# Side-chain replacements in a minibinder against a Bartonella DUF2853 family protein

## The starting design

The starting design is a 93-residue helical minibinder directed at a DUF2853 family protein from Bartonella.

Target sequence: MTNDLADIKLYDPKPDEDAVRRLRRRLALVMRNKDASLVSASDKKELERVEKWTQKALGVNEKNAKSAVSKVAEMMSGDNRKSRVTFYYCVAKQLNVLDKI

Starting binder sequence: MSARDRADLEIVARAIELAYEVVHQANILGDPGLDPYRRRADRIFRRLRRVERRIERRGYVLASEVRAARRGARQSQRIREEVIAYVDRKARQ

Structure prediction before any mutation:
């Protein structure tokens, strides 16, 4: 939890800690694996998977999900090891749907 | 739709989310040994999505649909636990 909060604070200075906790639980399967715990923003298929999750898990349409994922990929472009928790949190924040997590 | 129907639809929506998150994460992990778990969760996901679409067209929720959603959520949670155990076993190898 502490490492995720510190990472998220780079993009949201006062993160919704309850949302972070819920998101960690929802992503527990992939966060157990070093490679799966990271998002490769240069991999089109990986971004499409995040877009589909965003649509189906957060209840937003395809256009908005694609736009938010694209914005987060750009925002995090300086981070070589993009945590999946951080990436998904930032997408939900961009869409103003942290309460849906 | 009544406040009761909206609460019941939320139960259905959360059951769908639980099933989908197993599918989503199994796909990211990419391990063929997870295919049986992924397929089980995907069947639950698709079944409950059909239930959700029927509710949306009809405009109210049936008690049997809430029960089906709760069963689907329990099934999805069991699958998720099996996947955790699988991933943990593989990490020790």
């Amino acid at each position: 939890m502490t490492n995720d909060l510190a990472d998220i604070k780079l993009y949201d200075p006062k993160p919704d800690e309850d949302a972070v906790r819920r998101l960690r639980r929802r992503l527990a399967l992939v966060m157990r694996n070093k490679d799966a715990s990271l998002v490769s923003a240069s991999d089109k298929k990986e971004l499409e998977r995040v877009e589909k999750w965003t649509q189906k898990a957060l209840g937003v349409n395809e256009k908005n999900a694609k736009s938010a994922v694209s914005k987060v990929a750009e925002m995090m472009s300086g981070d070589n090891r993009k945590s999946r928790v951080t990436f998904y949190y930032c997408v939900a924040k961009q869409l103003n749907v942290l309460d849906k997590i | 739709m009544s406040a009761r129907d909206r609460a019941d639809l939320e139960i259905v929506a959360r059951a769908i989310e639980l099933a989908y998150e197993v599918v989503h994460q199994a796909n990211i992990l990419g391990d063929p040994g997870l295919d049986p778990y992924r397929r089980r969760a995907d069947r639950i996901f698709r079944r409950l999505r059909r239930v959700e679409r029927r509710i949306e067209r009809r405009g109210y929720v049936l008690a049997s649909e809430v029960r089906a959603a709760r069963r689907g959520a329990r099934q999805s949670q069991r699958i998720r636990e099996e996947v955790i155990a699988y991933v943990d076993r593989k990490a020790r190898q």

Every structure and binding outcome described here is computed rather than measured.

Binder helix 1 supplies most of the interface. Its Glu17 and Glu21 form salt bridges with target Arg26, its Tyr20 and His24 lie against target Trp53, and its Gln25 hydrogen-bonds to the target backbone. Binder Ile28 and Leu29 follow, both touching target Val30. On helix 3, binder Arg80, Val83 and Ile84 gather around the target's own Leu29, and binder Asp88 pairs with target Arg32.

## The surface around target Arg26, Leu29 and Trp53

The first candidate changes binder glutamate 21 to phenylalanine and isoleucine 84 to threonine, and is computed to be strongly unfavorable. No reliable bound structure is predicted, so the new contacts are unknown. Phenylalanine cannot keep the salt bridge to target Arg26, and threonine offers less nonpolar surface to target Leu29 and Arg32. Either loss, or both, could be responsible.

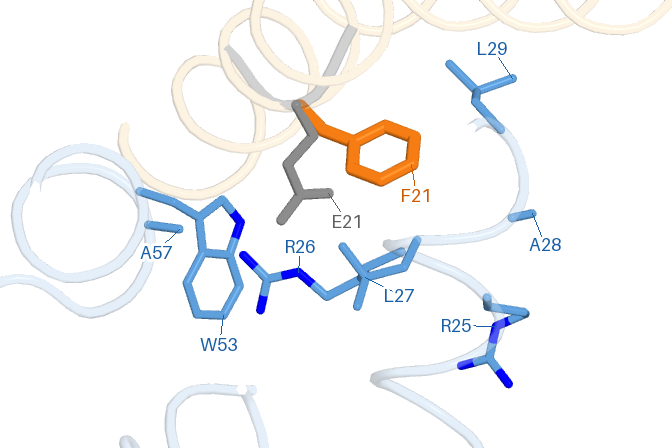
Glutamate 21 (gray) to phenylalanine (orange), overlaid on the earlier design's pose, with target residues including Arg26 and Trp53 in blue. Here and below, any dashes link polar atoms that lie close in one sampled model; a bond that most other predictions lack is treated as absent in the text.

Changing binder valine 83 to alanine, on helix 3, is computed to be favorable. Alanine still touches target Leu29, while binder Leu29 now reaches that residue too and binder Glu17 meets target Ala57. The smaller side chain may let the helices settle more closely against the target. This candidate becomes the best design so far.

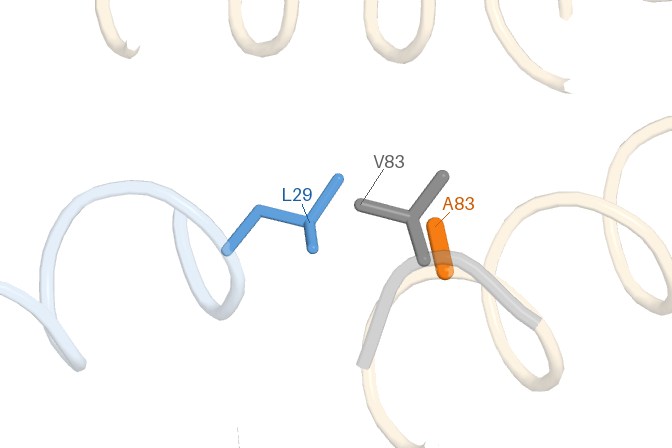
Valine 83 to alanine, beside target Leu29.

On that background, binder histidine 24 to arginine is computed to be unfavorable. Histidine sits among target Arg49, Trp53 and Tyr88 and hydrogen-bonds to Tyr88, whereas arginine keeps only the Trp53 contact. A long, positive side chain probably fits poorly beside target Arg49, and His24 stays.

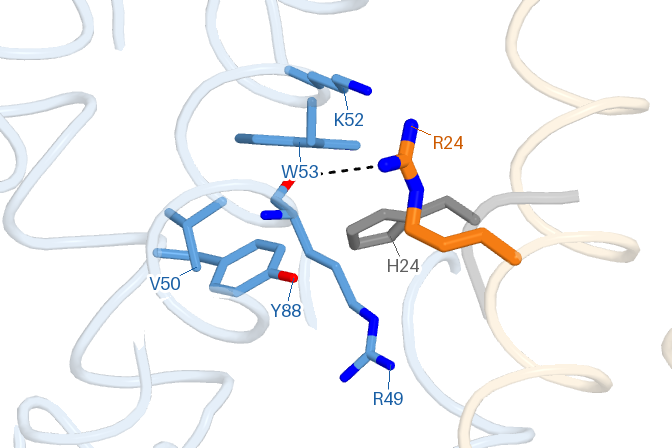
Histidine 24 to arginine, with target Arg49, Trp53 and Tyr88.

The neighboring replacement, binder glutamine 25 to methionine, is computed to be strongly unfavorable. Methionine preserves the packing against target Leu27, Leu29 and Val30 but loses the hydrogen bonds to the backbone of target Arg26, Leu29 and Val30. The bond from binder Glu21 to target Trp53 also disappears. Packing alone apparently cannot substitute for the amide, which is retained.

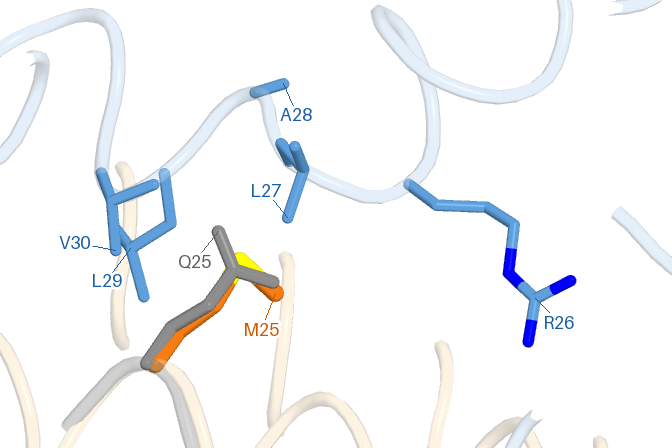
Glutamine 25 to methionine, with target Arg26 through Val30.

Binder glutamate 21 to aspartate is computed to be strongly favorable. Both acids touch target Arg26, form a salt bridge with it and hydrogen-bond to target Trp53, and binder Glu17 even loses its bridge to Arg26. The contacts therefore do not explain the gain, although a shorter side chain may give up less freedom in making the same bonds. Asp21 joins Ala83 in the best design so far.

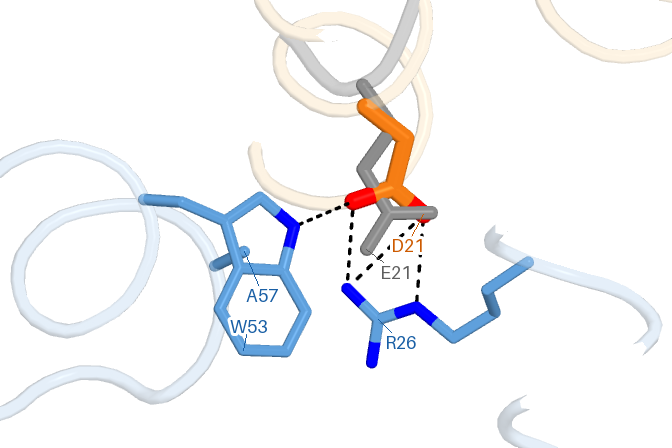
Glutamate 21 to aspartate, with target Arg26, Trp53 and Ala57.

## The flanking contacts of helices 1 and 3

On helix 1, binder tyrosine 20 to leucine is computed to be roughly neutral. Tyrosine lies against target Lys52, Trp53 and Lys56, and leucine keeps the latter two while adding target Ala57. A nonpolar side chain seems sufficient here without a ring, but the replacement brings no advantage and is not carried forward.

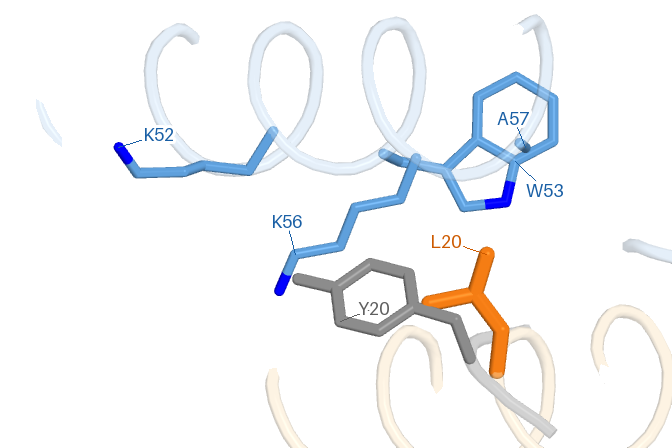
Tyrosine 20 to leucine, with target Lys52, Trp53, Lys56 and Ala57.

For binder leucine 29 to glutamate, the computed effect is strongly unfavorable. Leucine covers target Leu29, Val30, Asn33 and Ala36, but glutamate reaches only Asn33, to which it hydrogen-bonds. That bond probably fails to compensate for uncovering a largely nonpolar patch. The leucine remains.

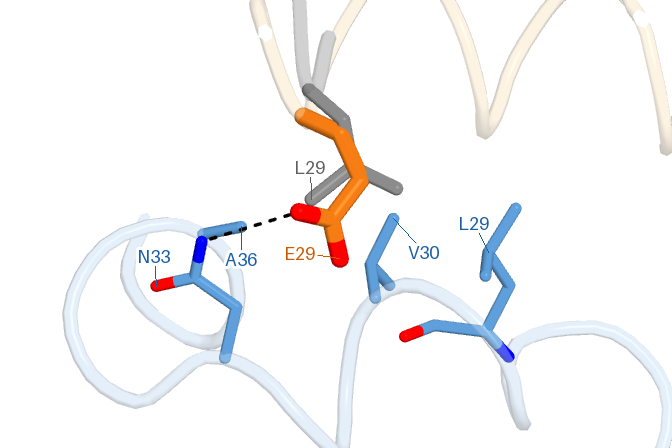
Binder leucine 29 to glutamate, with target Leu29, Val30, Asn33 and Ala36.

A candidate changing binder isoleucine 84 to leucine is computed to be about equivalent to the best design so far. Both isomers contact target Ala28, Leu29 and Arg32, which suggests that this helix 3 site is insensitive to where the side chain branches. Ile84 is kept.

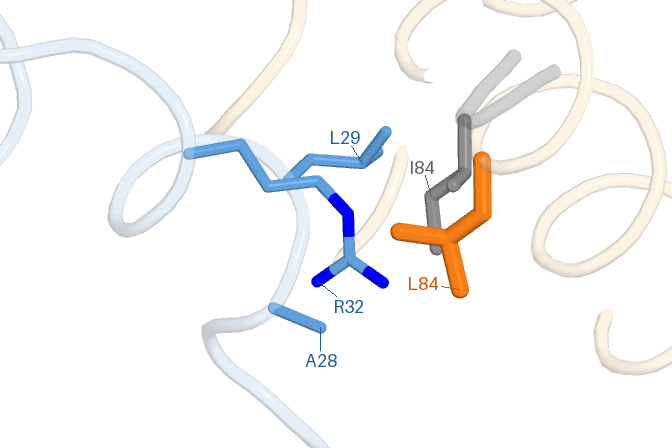
Isoleucine 84 to leucine, with target Ala28, Leu29 and Arg32.

Together, binder arginine 14 to glutamate and tyrosine 20 to glutamate are computed to be unfavorable. The first removes a positive charge from near target Arg26 but makes no lasting contact. The second keeps target Lys56 while losing Lys52 and Trp53, and binder Phe45, on helix 2, parts from Lys56. Reduced packing is a plausible cause, though the two replacements are not tested separately. Neither is adopted.

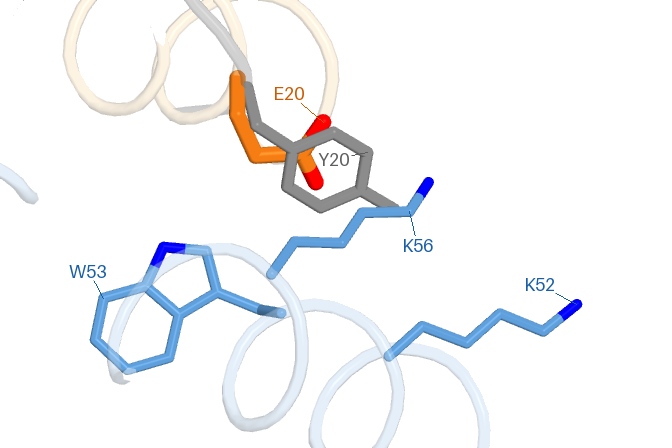
Tyrosine 20 to glutamate, with target Lys52, Trp53 and Lys56.

On helix 3, binder arginine 80 to leucine is computed to make little difference. A hydrogen bond to the backbone of target Arg25 gives way to nonpolar contact with target Leu29, which binder Val87 now also touches. Loss and gain may roughly cancel, and the best design so far is unchanged.

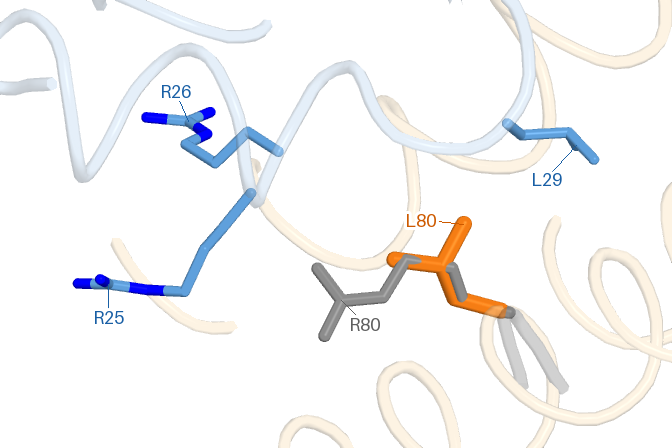
Arginine 80 to leucine, with target Arg25, Arg26 and Leu29.

Changing binder leucine 29 to lysine is computed to be strongly unfavorable. The prediction cannot place this candidate on the target with confidence, and it is set aside. Since both charges fare badly here, the patch around target Val30 and Ala36 probably calls for a nonpolar partner.

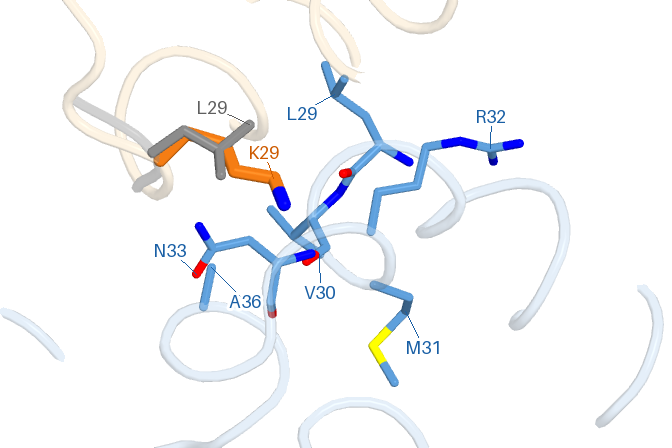
Binder leucine 29 to lysine, overlaid on the earlier design's pose, with target Leu29 through Asn33 and Ala36.

## The binding face of helix 1 and its surroundings

Binder glutamine 25 to valine is computed to be unfavorable. Like methionine, valine touches target Leu27, Leu29 and Val30 without making the backbone hydrogen bonds. That both a long and a short nonpolar residue fall behind points to the amide as the important feature, and Gln25 stays.

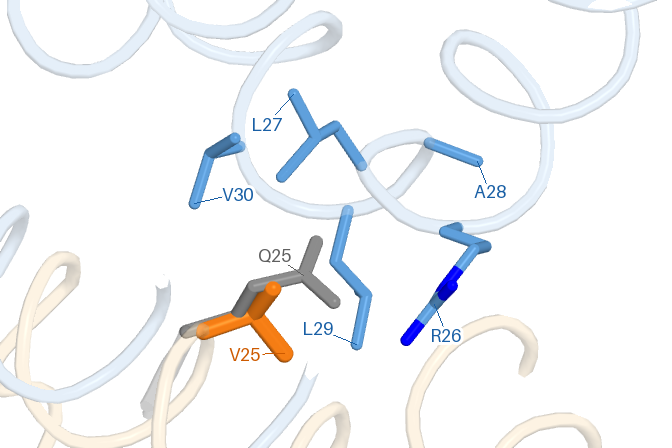
Glutamine 25 to valine, with target Arg26 through Val30.

The computed effect of binder glutamate 17 to aspartate is close to neutral. The residue trades contact with target Ala57 for packing and a salt bridge at target Arg26, while binder Phe45 loses target Lys56. Another acid may add little when binder Asp21 already engages Arg26. The replacement is not kept.

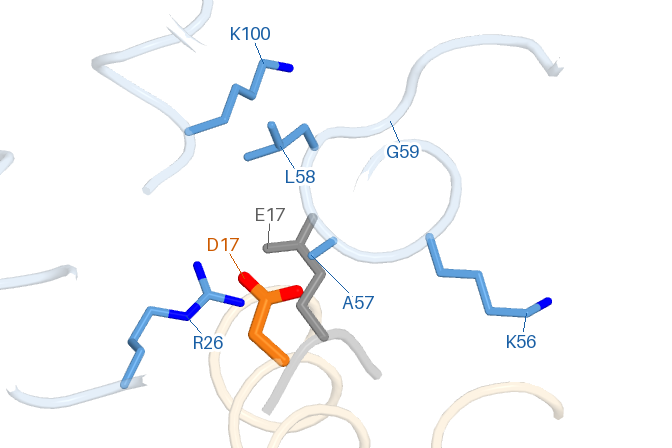
Glutamate 17 to aspartate, with target Arg26, Lys56 through Gly59, and Lys100.

With binder histidine 24 changed to tryptophan, the candidate is computed to be strongly unfavorable. The larger ring touches target Leu27 and Tyr88 but gives up target Arg49, Trp53 and the Tyr88 hydrogen bond. Binder Tyr20 and Asp21 also lose interactions with Trp53, suggesting that the added bulk disturbs its neighbors. Histidine is again retained.

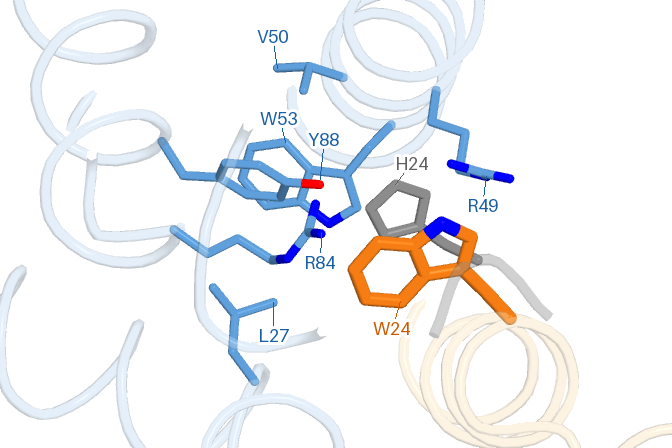
Histidine 24 to tryptophan, with target Leu27, Arg49, Trp53 and Tyr88.

Combining binder glutamate 17 to tyrosine with arginine 80 to phenylalanine is computed to be favorable. Where glutamate touches only target Ala57, tyrosine lies along target Lys56 through Gly59 and hydrogen-bonds to the Leu58 backbone. Phenylalanine exchanges the bond to the target Arg25 backbone for contact with target Ala28 and Leu29. Elsewhere, binder Glu10 gains a salt bridge with target Lys100, and binder Arg14 leaves target Arg26 and bonds to the backbone of target Asp99. Broader coverage by the rings may explain the gain, but neither can be credited alone. Both enter the best design so far.

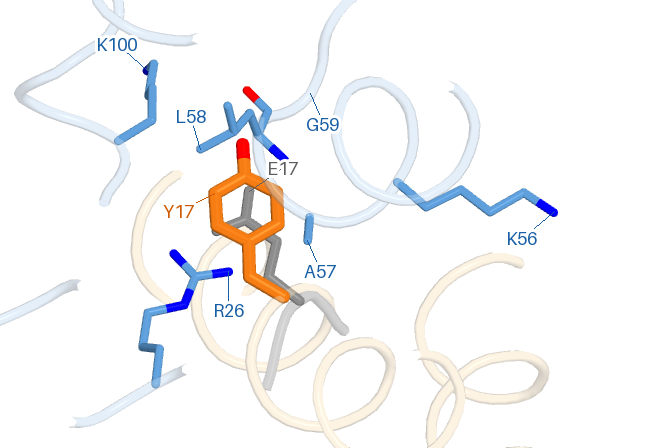
Glutamate 17 to tyrosine, with target Arg26, Lys56 through Gly59, and Lys100.

Pairing binder histidine 24 to asparagine with isoleucine 28 to methionine is computed to be strongly unfavorable. Asparagine only grazes target Arg49 and no longer reaches target Trp53 or Tyr88. Methionine keeps target Val30 but exchanges target Ala36 and Arg84 for Arg49. Either set of losses could account for the result, and neither replacement is kept.

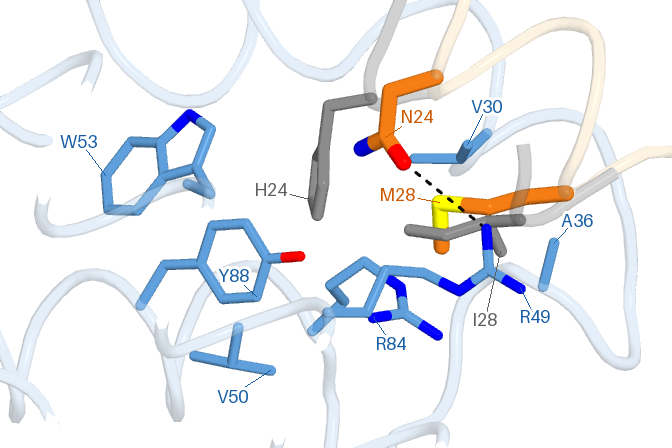
Histidine 24 to asparagine and isoleucine 28 to methionine, with target Val30, Ala36, Arg49, Trp53, Arg84 and Tyr88.

## The interface as a whole

The best design overall carries glutamate 17 to tyrosine, glutamate 21 to aspartate, arginine 80 to phenylalanine and valine 83 to alanine. It is computed to be much more favorable than the starting design, and its interface is predicted with confidence.

Final binder sequence: MSARDRADLEIVARAIYLAYDVVHQANILGDPGLDPYRRRADRIFRRLRRVERRIERRGYVLASEVRAARRGARQSQRIFEEAIAYVDRKARQ

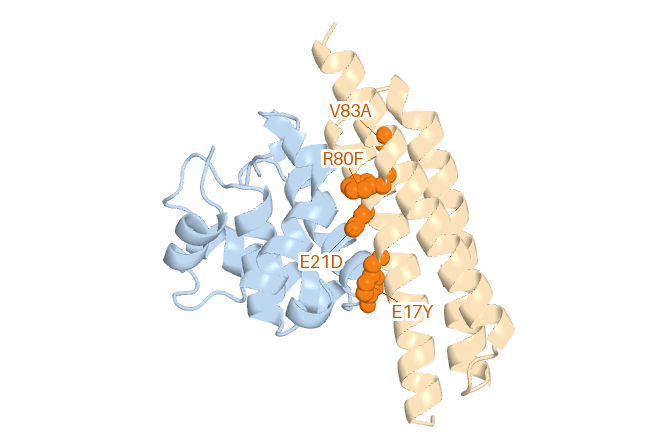
The final complex, with the target in pale blue, the binder in pale orange and the side chains that differ from the start as orange spheres.

The predictions favor a binder with a closely fitted polar center on helix 1: aspartate at 21 for target Arg26 and Trp53, histidine at 24 for target Tyr88, and glutamine at 25 for the target backbone. Around it they favor nonpolar packing, with tyrosine or leucine at binder position 20 and leucine at 29. Binder Ile28 extends this surface, though it is never varied alone.

On helix 3, the predictions favor nonpolar cover for target Leu29, with a small residue at 83 and either isoleucine or leucine at 84. Aromatic residues at binder positions 17 and 80 are favored as a pair. The changes they argue against are a charge of either sign at binder position 29, a nonpolar residue at 25, and a longer or bulkier side chain in place of histidine at 24.